Researcher: An aspartate on one of the target's helices sits amid the antibody's heavy-chain loops. The target is a Streptomyces response regulator transcription factor, possibly just one domain.

Its sequence is: VDEDAARVRLLTARERDVLVLVAEGMSNADIGARIHLGAGTVKDHVSAIFTKLRVTSRVQAALLAQRAGLLDARPQPKAGR

The starting antibody Fv is: VH: EVQLQQSGPVLVKPGASVKISCKASGYTFTEYNMHWVRQSNGKSLEWIGRIDPEDGSASYKHNFKDKASLTVDKSSSTAYMELHSLTSEDSAVYYCARGFDGYWGQGTTLTVSS VL: QAVVTQESALTTSPGETVTLTCRSSTGAVTTSHYVNWVQEKPDHLFTGLIAGTNFRMPGVPARFSGSLIGDKAALTITGAQTEDEAIYFCALSISGVRVFGGGTKLTVL

A model of the two together, with the target as the first chain:
């Protein structure tokens, strides 16, 4: 069983969207601007995702998201970004 | 194992200030905000504020902005809350809690009595 | 300003299923509120049960589950046990602050 995919399924759809933004290298401030939350609030949400994924860093979270195919399932906007 | 160890109970007079500590272990201290919450006798929990240990930035519920000051010491993985201008209405049990998950300190009882 | 409302008290029996609810005065509770459920036992012992609506924290018995039901968050205990007698709080993030409900005293007879 693909353990990375199983961990991602524990996330809500909203949490998976946030994980994608983390994996794209966005800061907590930039994520907050995108989803209309303060950076401190975003950090709490991102850290909760780390707990659910059993990872300890943004790099580990991004690698897990890539291994689980989460980034492959979504188009990556390149133009103008 | 994640643990949050708080400093012991405090008895002070009105007008004093106190500093409560919360020493974290079992995780990377800077990856999670530290939240502070109090519970007064017969009352629900009140959120006081949070601090980002990475850069020391803090935010507070509006009624605590002049009551509480949050700091951290990254080298000792310890968060602090200083409470100012204490009155008997500040008597409560104060907790630190890690982020939006469920790891709480054991509580620090503050008694403000003349 | 936001008010989070919980049942003040509920009574159940060992083996029964009981559901505690958490309502916000600002509208429907969603995953963006990042609901937590916390258990308080005697001597001010607080234990986080559920994070982010439905995630069971490590070491929490499987009989505890979190969900959204209608406009409310819910904590369901499937097969309540006598040691589940406690006070249960929910917490929501609303407008950049964390708001706790008043707590539900669960009695297990």
């Amino acid at each position: 069983v693909d353990e990375d995919a199983a961990r991602v399924r524990l996330l809500t759809a909203r949490e998976r969207d946030v994980l994608v933004l983390v994996a794209e290298g966005m800061s907590n401030a930039d994520i907050g601007a995108r989803i209309h939350l303060g950076a401190g609030t975003v950090k709490d949400h991102v850290s909760a995702i780390f707990t659910k994924l059993r990872v300890t860093s943004r790099v580990q979270a991004a690698l897990l998201a890539q291994r689980a195919g989460l980034l492959d399932a979504r188009p990556q906007p390149k133009a103008g970004r | 194992e994640v643990q949050l160890q708080q400093s012991g109970p405090v008895l002070v007079k009105p007008g004093a200030s106190v500093k409560i500590s919360c020493k974290a272990s079992g995780y990377t201290f800077t990856e999670y905000n530290m939240h502070w919450v109090r519970q007064s006798n017969g009352k629900s929990l009140e959120w006081i504020g949070r601090i980002d240990p990475e850069d020391g930035s803090a935010s507070y519920k509006h009624n605590f902005k002049d009551k509480a000051s949050l700091t951290v010491d990254k080298s000792s993985s310890t968060a602090y809350m200083e409470l100012h201008s204490l009155t008997s209405e500040d008597s409560a049990v104060y907790y630190c809690a890690r982020g939006f998950d469920g790891y709480w300190g054991q509580g620090t009882t503050l008694t403000v009595s003349s | 300003q936001a008010v989070v409302t919980q049942e003040s008290a509920l009574t159940t029996s060992p083996g029964e299923t009981v559901t505690l609810t958490c309502r916000s005065s600002t509208g429907a509770v969603t995953t963006s509120h990042y609901v937590n459920w916390v258990q308080e036992k005697p001597d001010h012992l607080f234990t986080g049960l559920i994070a982010g609506t439905n995630f069971r924290m490590p070491g929490v018995p499987a009989r505890f589950s979190g969900s959204l039901i209608g406009d409310k968050a819910a904590l369901t205990i499937t097969g309540a046990q006598t040691e589940d007698e406690a006070i249960y709080f929910c917490a929501l993030s609303i407008s950049g602050v964390r708001v706790f409900g008043g707590g539900t005293k669960l009695t297990v007879l």

Modeller: Structures and outcomes here are all computed, with nothing measured in a lab. Numbering is sequential along each chain. HC and LC mark the antibody's heavy and light chains, and unmarked residues are the target's. That aspartate, Asp44, hydrogen-bonds to HC Asn33 and HC His35 and forms a salt bridge with HC Arg50. Each candidate is compared with its parent, the best design so far.

Researcher: Is LC T31G, in CDR-L1, harmful or helpful to the complex?

Modeller: Neither; the prediction is roughly neutral. LC Thr31 rests against Thr12 in a target loop. Glycine gives up that contact, which apparently contributes little.

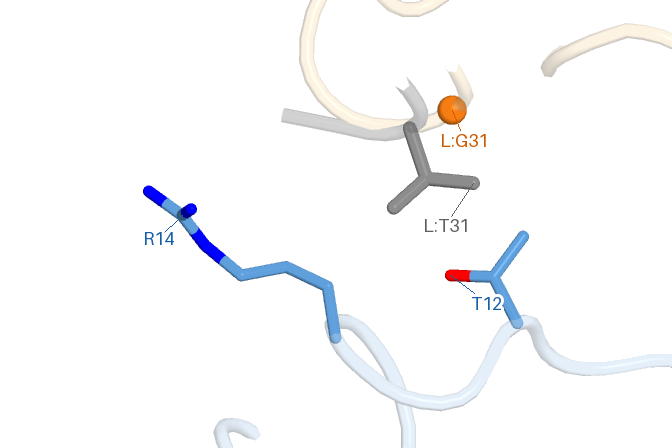
LC T31G near Thr12 and Arg14, with the old side chain gray, the new one orange and target residues blue. In every panel, a dashed line is a polar contact in that particular model; a bond that most other predictions lack is treated as absent in the text.

Researcher: Suppose someone swaps in HC P53R, in CDR-H2. Is that an upgrade?

Modeller: No, a large predicted downgrade. HC Pro53 only grazes Lys43, and the arginine candidate has no reliable docked arrangement. Proline may shape the loop, or a long positive side chain may be unwelcome beside lysine.

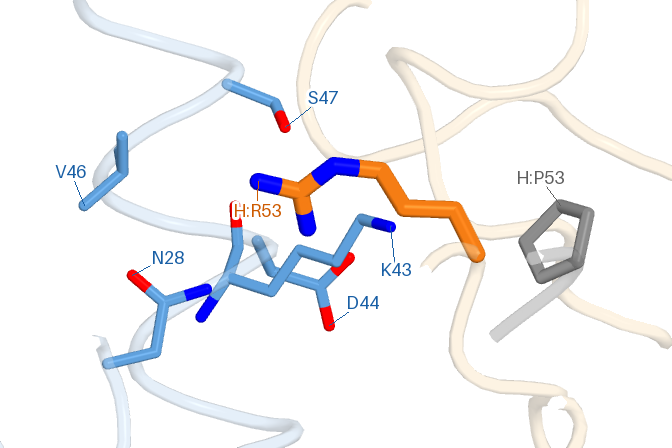
HC P53R laid onto the parent's pose, near Lys43, Asp44 and Ser47.

Researcher: True or false: HC Y32N/F100N/D101T, across CDR-H1 and CDR-H3, changes binding very little.

Modeller: False; predicted binding deteriorates. HC Asn32 hydrogen-bonds to Ser47, but the bonds from HC Tyr32 and HC Asp101 to Thr51 disappear. HC Asn100 only brushes Asp44, where phenylalanine lay against both Asp44 and His45. Any of these losses could be responsible.

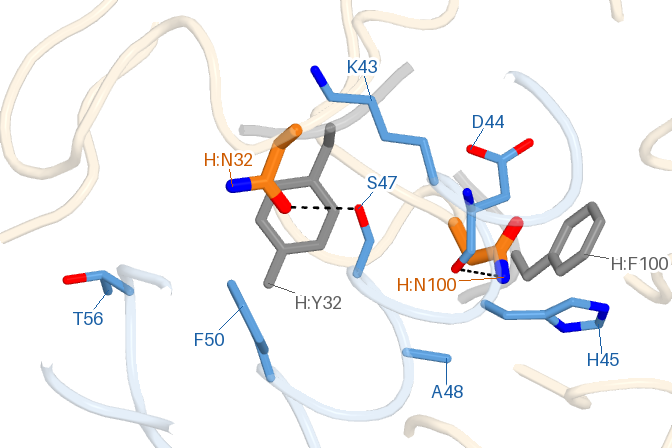
HC Y32N/F100N near Asp44, His45 and Ser47.

Researcher: Tell me whether HC H35V/G99K with LC F55M leaves binding better or worse.

Modeller: Far worse, in the prediction, with no dependable pose. In the parent, HC His35 of CDR-H1 bonds to Asp44, which valine's side chain cannot do. HC Gly99 of CDR-H3 skims Asp44, perhaps leaving no room for lysine. LC Phe55 of CDR-L2 lies against Leu10 and Lys52. The three effects cannot be separated.

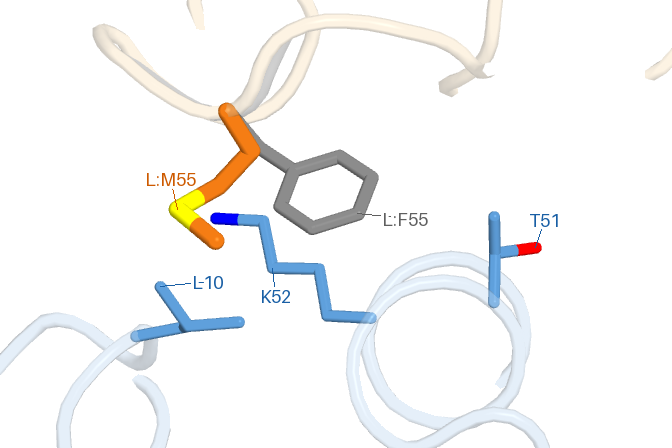
LC F55M laid onto the parent's pose, near Leu10, Thr51 and Lys52.

Researcher: Is LC T31D harmful or helpful?

Modeller: Helpful, as modelled, and it becomes the parent. Aspartate sits against Thr12 just as threonine does, so the contacts don't explain the gain. Its negative charge may suit nearby Arg14.

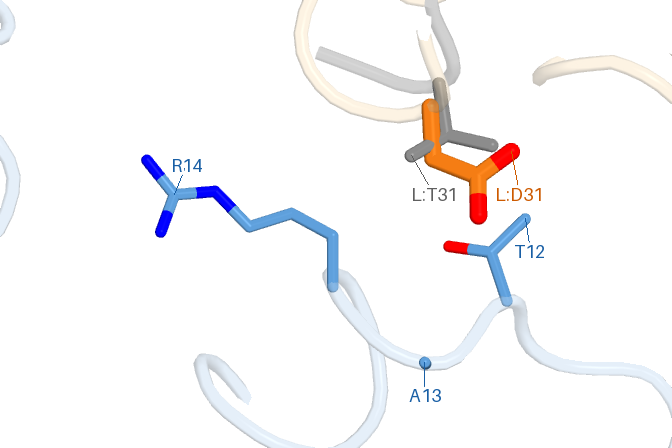
LC T31D near Thr12, Ala13 and Arg14.

Researcher: Would HC F100E with LC S32T/Y34H, in CDR-H3 and CDR-L1, be an upgrade?

Modeller: Yes, a predicted upgrade, and all three carry forward. LC His34 keeps tyrosine's contact with His45, loses Ala48 and adds a hydrogen bond to Glu15. LC Thr32 drops serine's bond to Arg14, while HC Glu100 puts a like charge beside Asp44, normally a liability. The Glu15 bond may outweigh these, but no substitution is isolated.

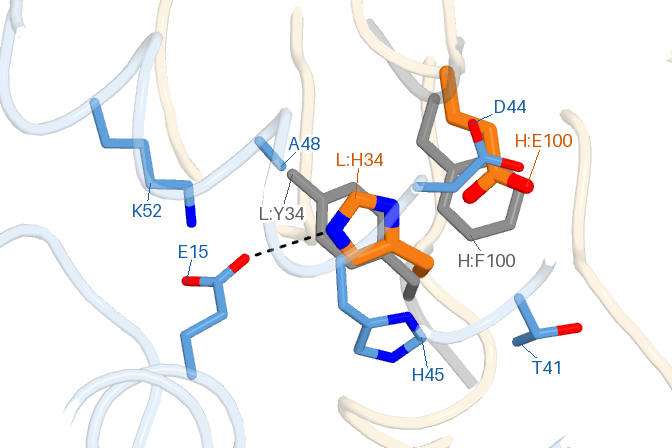
LC Y34H and HC F100E near Glu15, Asp44 and His45.

Researcher: True or false: HC T28G/E31Y/Y32S, all in CDR-H1, makes little difference.

Modeller: False; computed binding weakens. HC Gly28 loses a faint contact with Thr56. HC Tyr31 bonds to the Thr56 backbone, replacing glutamate's contact with Phe50 and its backbone bond to Ser47. HC Ser32 cannot reach Thr51. Both candidates lacking HC Tyr32 fare worse, which suggests it matters, though neither changes it alone.

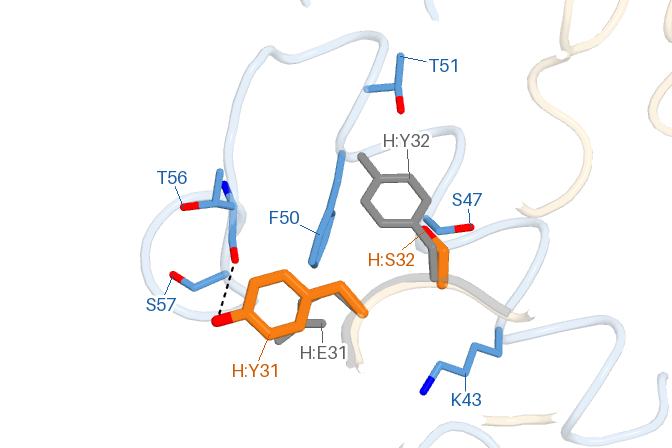
HC E31Y/Y32S near Ser47, Phe50, Thr51 and Thr56.

Researcher: Does HC E100L leave binding better or worse?

Modeller: Neither; predicted binding looks about equal, so glutamate stays. Leucine still leans on Asp44 and removes the like charge, without benefit. Filling that space may matter more than the charge does.

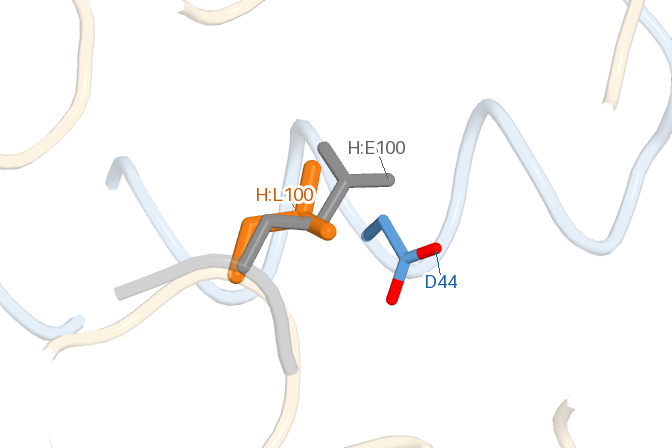
HC E100L beside Asp44.

Researcher: Is HC D52E, in CDR-H2, harmful or helpful?

Modeller: Very harmful, by prediction. HC Asp52 forms a salt bridge with Lys43, whereas glutamate only brushes Ala39, Gly40 and Lys43. LC His34 also loses its Glu15 bond. The charge is unchanged, so the extra methylene probably misplaces the carboxylate.

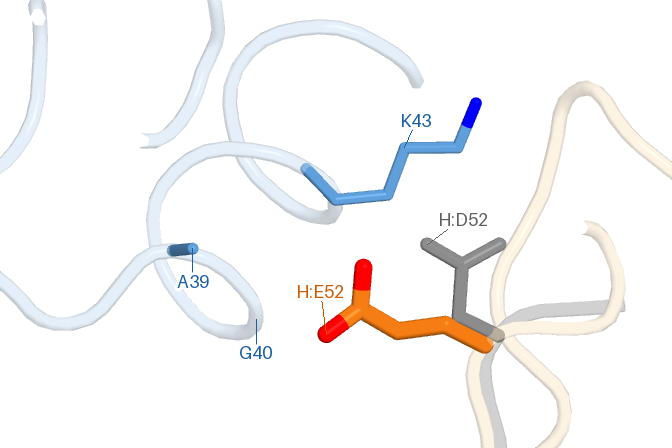
HC D52E near Ala39, Gly40 and Lys43.

Researcher: Suppose we take HC E100R with LC F55D/M57T, the latter pair in CDR-L2. An upgrade?

Modeller: No, a steep downgrade in the model. HC Arg100 bonds to His45, and LC Asp55 forms a salt bridge with Lys52. But phenylalanine's Leu10 contact goes, as does methionine's light touch on Thr51. Elsewhere, the bonds from HC Arg98 to Thr51 and LC His34 to Glu15 break. The new polar pairings evidently don't compensate.

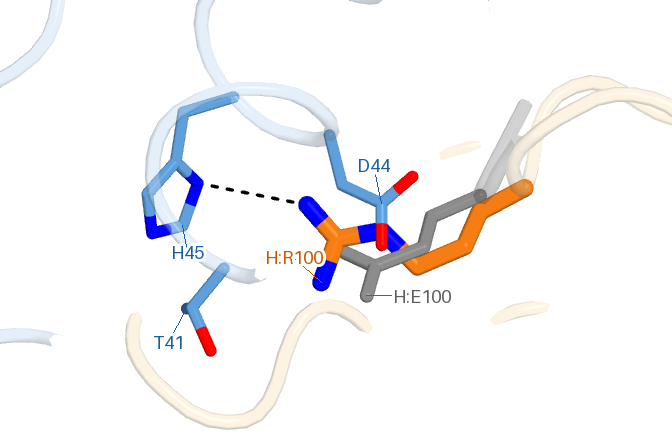
HC E100R near Thr41, Asp44 and His45.

Researcher: True or false: LC D31G/H34Y/F55D changes binding very little.

Modeller: False; predicted binding deteriorates sharply. LC Gly31 leaves Thr12, and LC Tyr34 trades the Glu15 bond for Ala48 and a bond to the His45 backbone. LC Asp55 again loses Leu10, and HC Arg98 again releases Thr51. That repetition casts suspicion on LC F55D without proving it responsible.

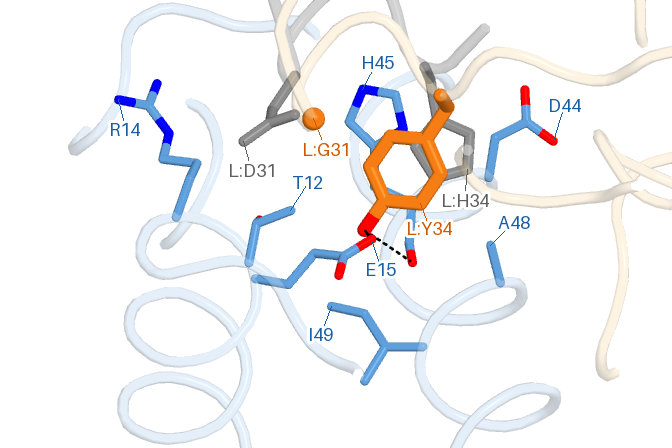
LC D31G/H34Y near Thr12, Glu15, His45 and Ala48.

Researcher: Tell me whether HC D101H makes binding better or worse.

Modeller: Much worse, as computed. HC Asp101 accepts a hydrogen bond from Thr51, while histidine makes no lasting target contact. HC Asn33 and HC Glu100 also stop nestling against Asp44. The aspartate may both grip Thr51 and position CDR-H3, which fits threonine losing the same bond.

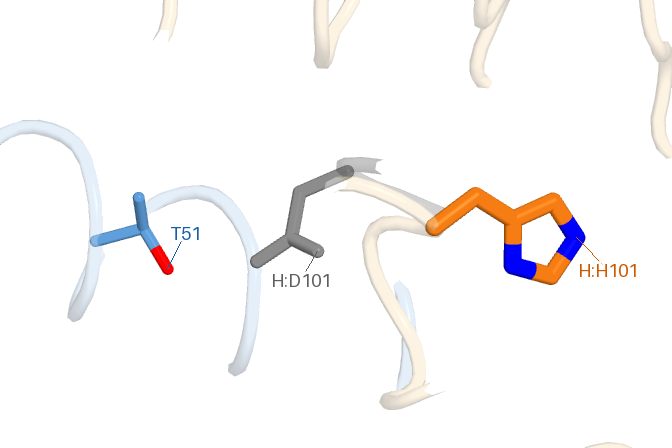
HC D101H near Thr51.

Researcher: Is LC V35A, at the end of CDR-L1, harmful or helpful?

Modeller: Helpful in the prediction, making this the new parent. Neither side chain holds a target contact. However, LC Thr32 now bonds to Arg14 and meets Leu37, and HC Arg50 settles against Gly40. The smaller residue may let the loop seat better.

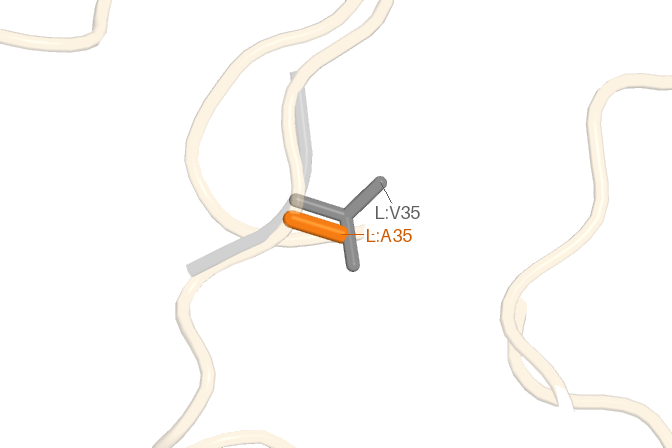
LC V35A, with no target residue close enough to draw.

Researcher: Would swapping in HC N33H, in CDR-H1, be an upgrade?

Modeller: No, a major predicted downgrade. HC Asn33 bonds to both Asp44 and the Gly40 backbone; histidine keeps only the Asp44 bond. HC His35 also loses its bond to Asp44, and HC Arg50 its bond to Thr41. The ring probably crowds a network that a compact amide fits.

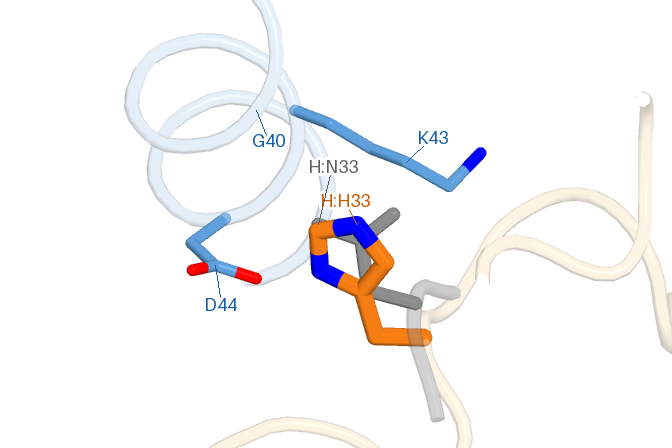
HC N33H near Gly40, Lys43 and Asp44.

Researcher: True or false: HC T30S, in CDR-H1, changes binding very little.

Modeller: True, as predicted, and the parent stays. This position bonds to Lys43 through its backbone, which serine does too, so threonine's methyl seems dispensable.

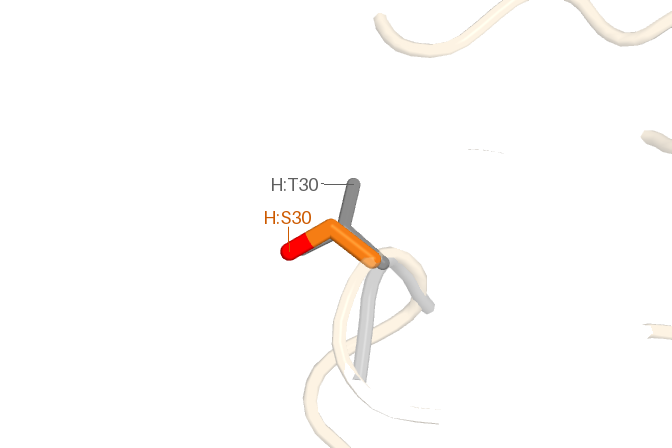
HC T30S, with no target residue near enough to show.

Researcher: Does LC F55Y leave binding better or worse?

Modeller: Neither; modelled binding is about equal, so phenylalanine stays. Tyrosine keeps the ring against Leu10 and Lys52 and adds contact with Thr51, but its hydroxyl brings no evident gain.

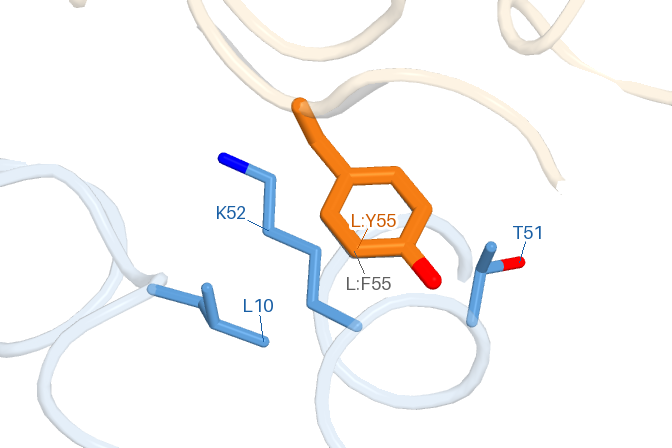
LC F55Y near Leu10, Thr51 and Lys52.

Researcher: Which design comes out best overall?

Modeller: The one carrying HC F100E and LC T31D/S32T/Y34H/V35A. It is predicted to bind far better than the start, with a confidently modelled interface.

Its sequence is: VH: EVQLQQSGPVLVKPGASVKISCKASGYTFTEYNMHWVRQSNGKSLEWIGRIDPEDGSASYKHNFKDKASLTVDKSSSTAYMELHSLTSEDSAVYYCARGEDGYWGQGTTLTVSS VL: QAVVTQESALTTSPGETVTLTCRSSTGAVTDTHHANWVQEKPDHLFTGLIAGTNFRMPGVPARFSGSLIGDKAALTITGAQTEDEAIYFCALSISGVRVFGGGTKLTVL

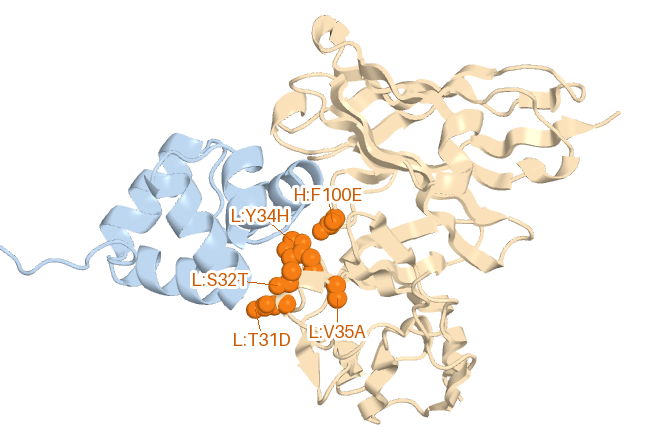
The final complex, with the target pale blue, the antibody pale orange and side chains that differ from the start as orange spheres.

Researcher: What does this target want from a binder?

Modeller: The predictions favor a closely fitted polar network along the helix from Gly40 to Lys52. HC Asn33, HC His35 and HC Arg50 supply hydrogen-bond donors and positive charge around Asp44. Lys43 takes a short acid, HC Asp52, while Thr51 bonds to HC Tyr32 and HC Arg98.

On the light chain, they favor LC Asp31, which in the final model bonds to the Ala13 and Arg14 backbone, with a small LC Ala35 along the same loop. LC Thr32 and LC His34 offer polar partners to Arg14 and Glu15, and either phenylalanine or tyrosine at LC 55 covers Leu10 and Lys52.

HC 30 tolerates serine and HC 100 leucine. The predictions argue against enlarging HC Asn33, HC Asp52, HC Pro53 or HC Asp101 and, less certainly, against giving up the rings at HC 32 and LC 55.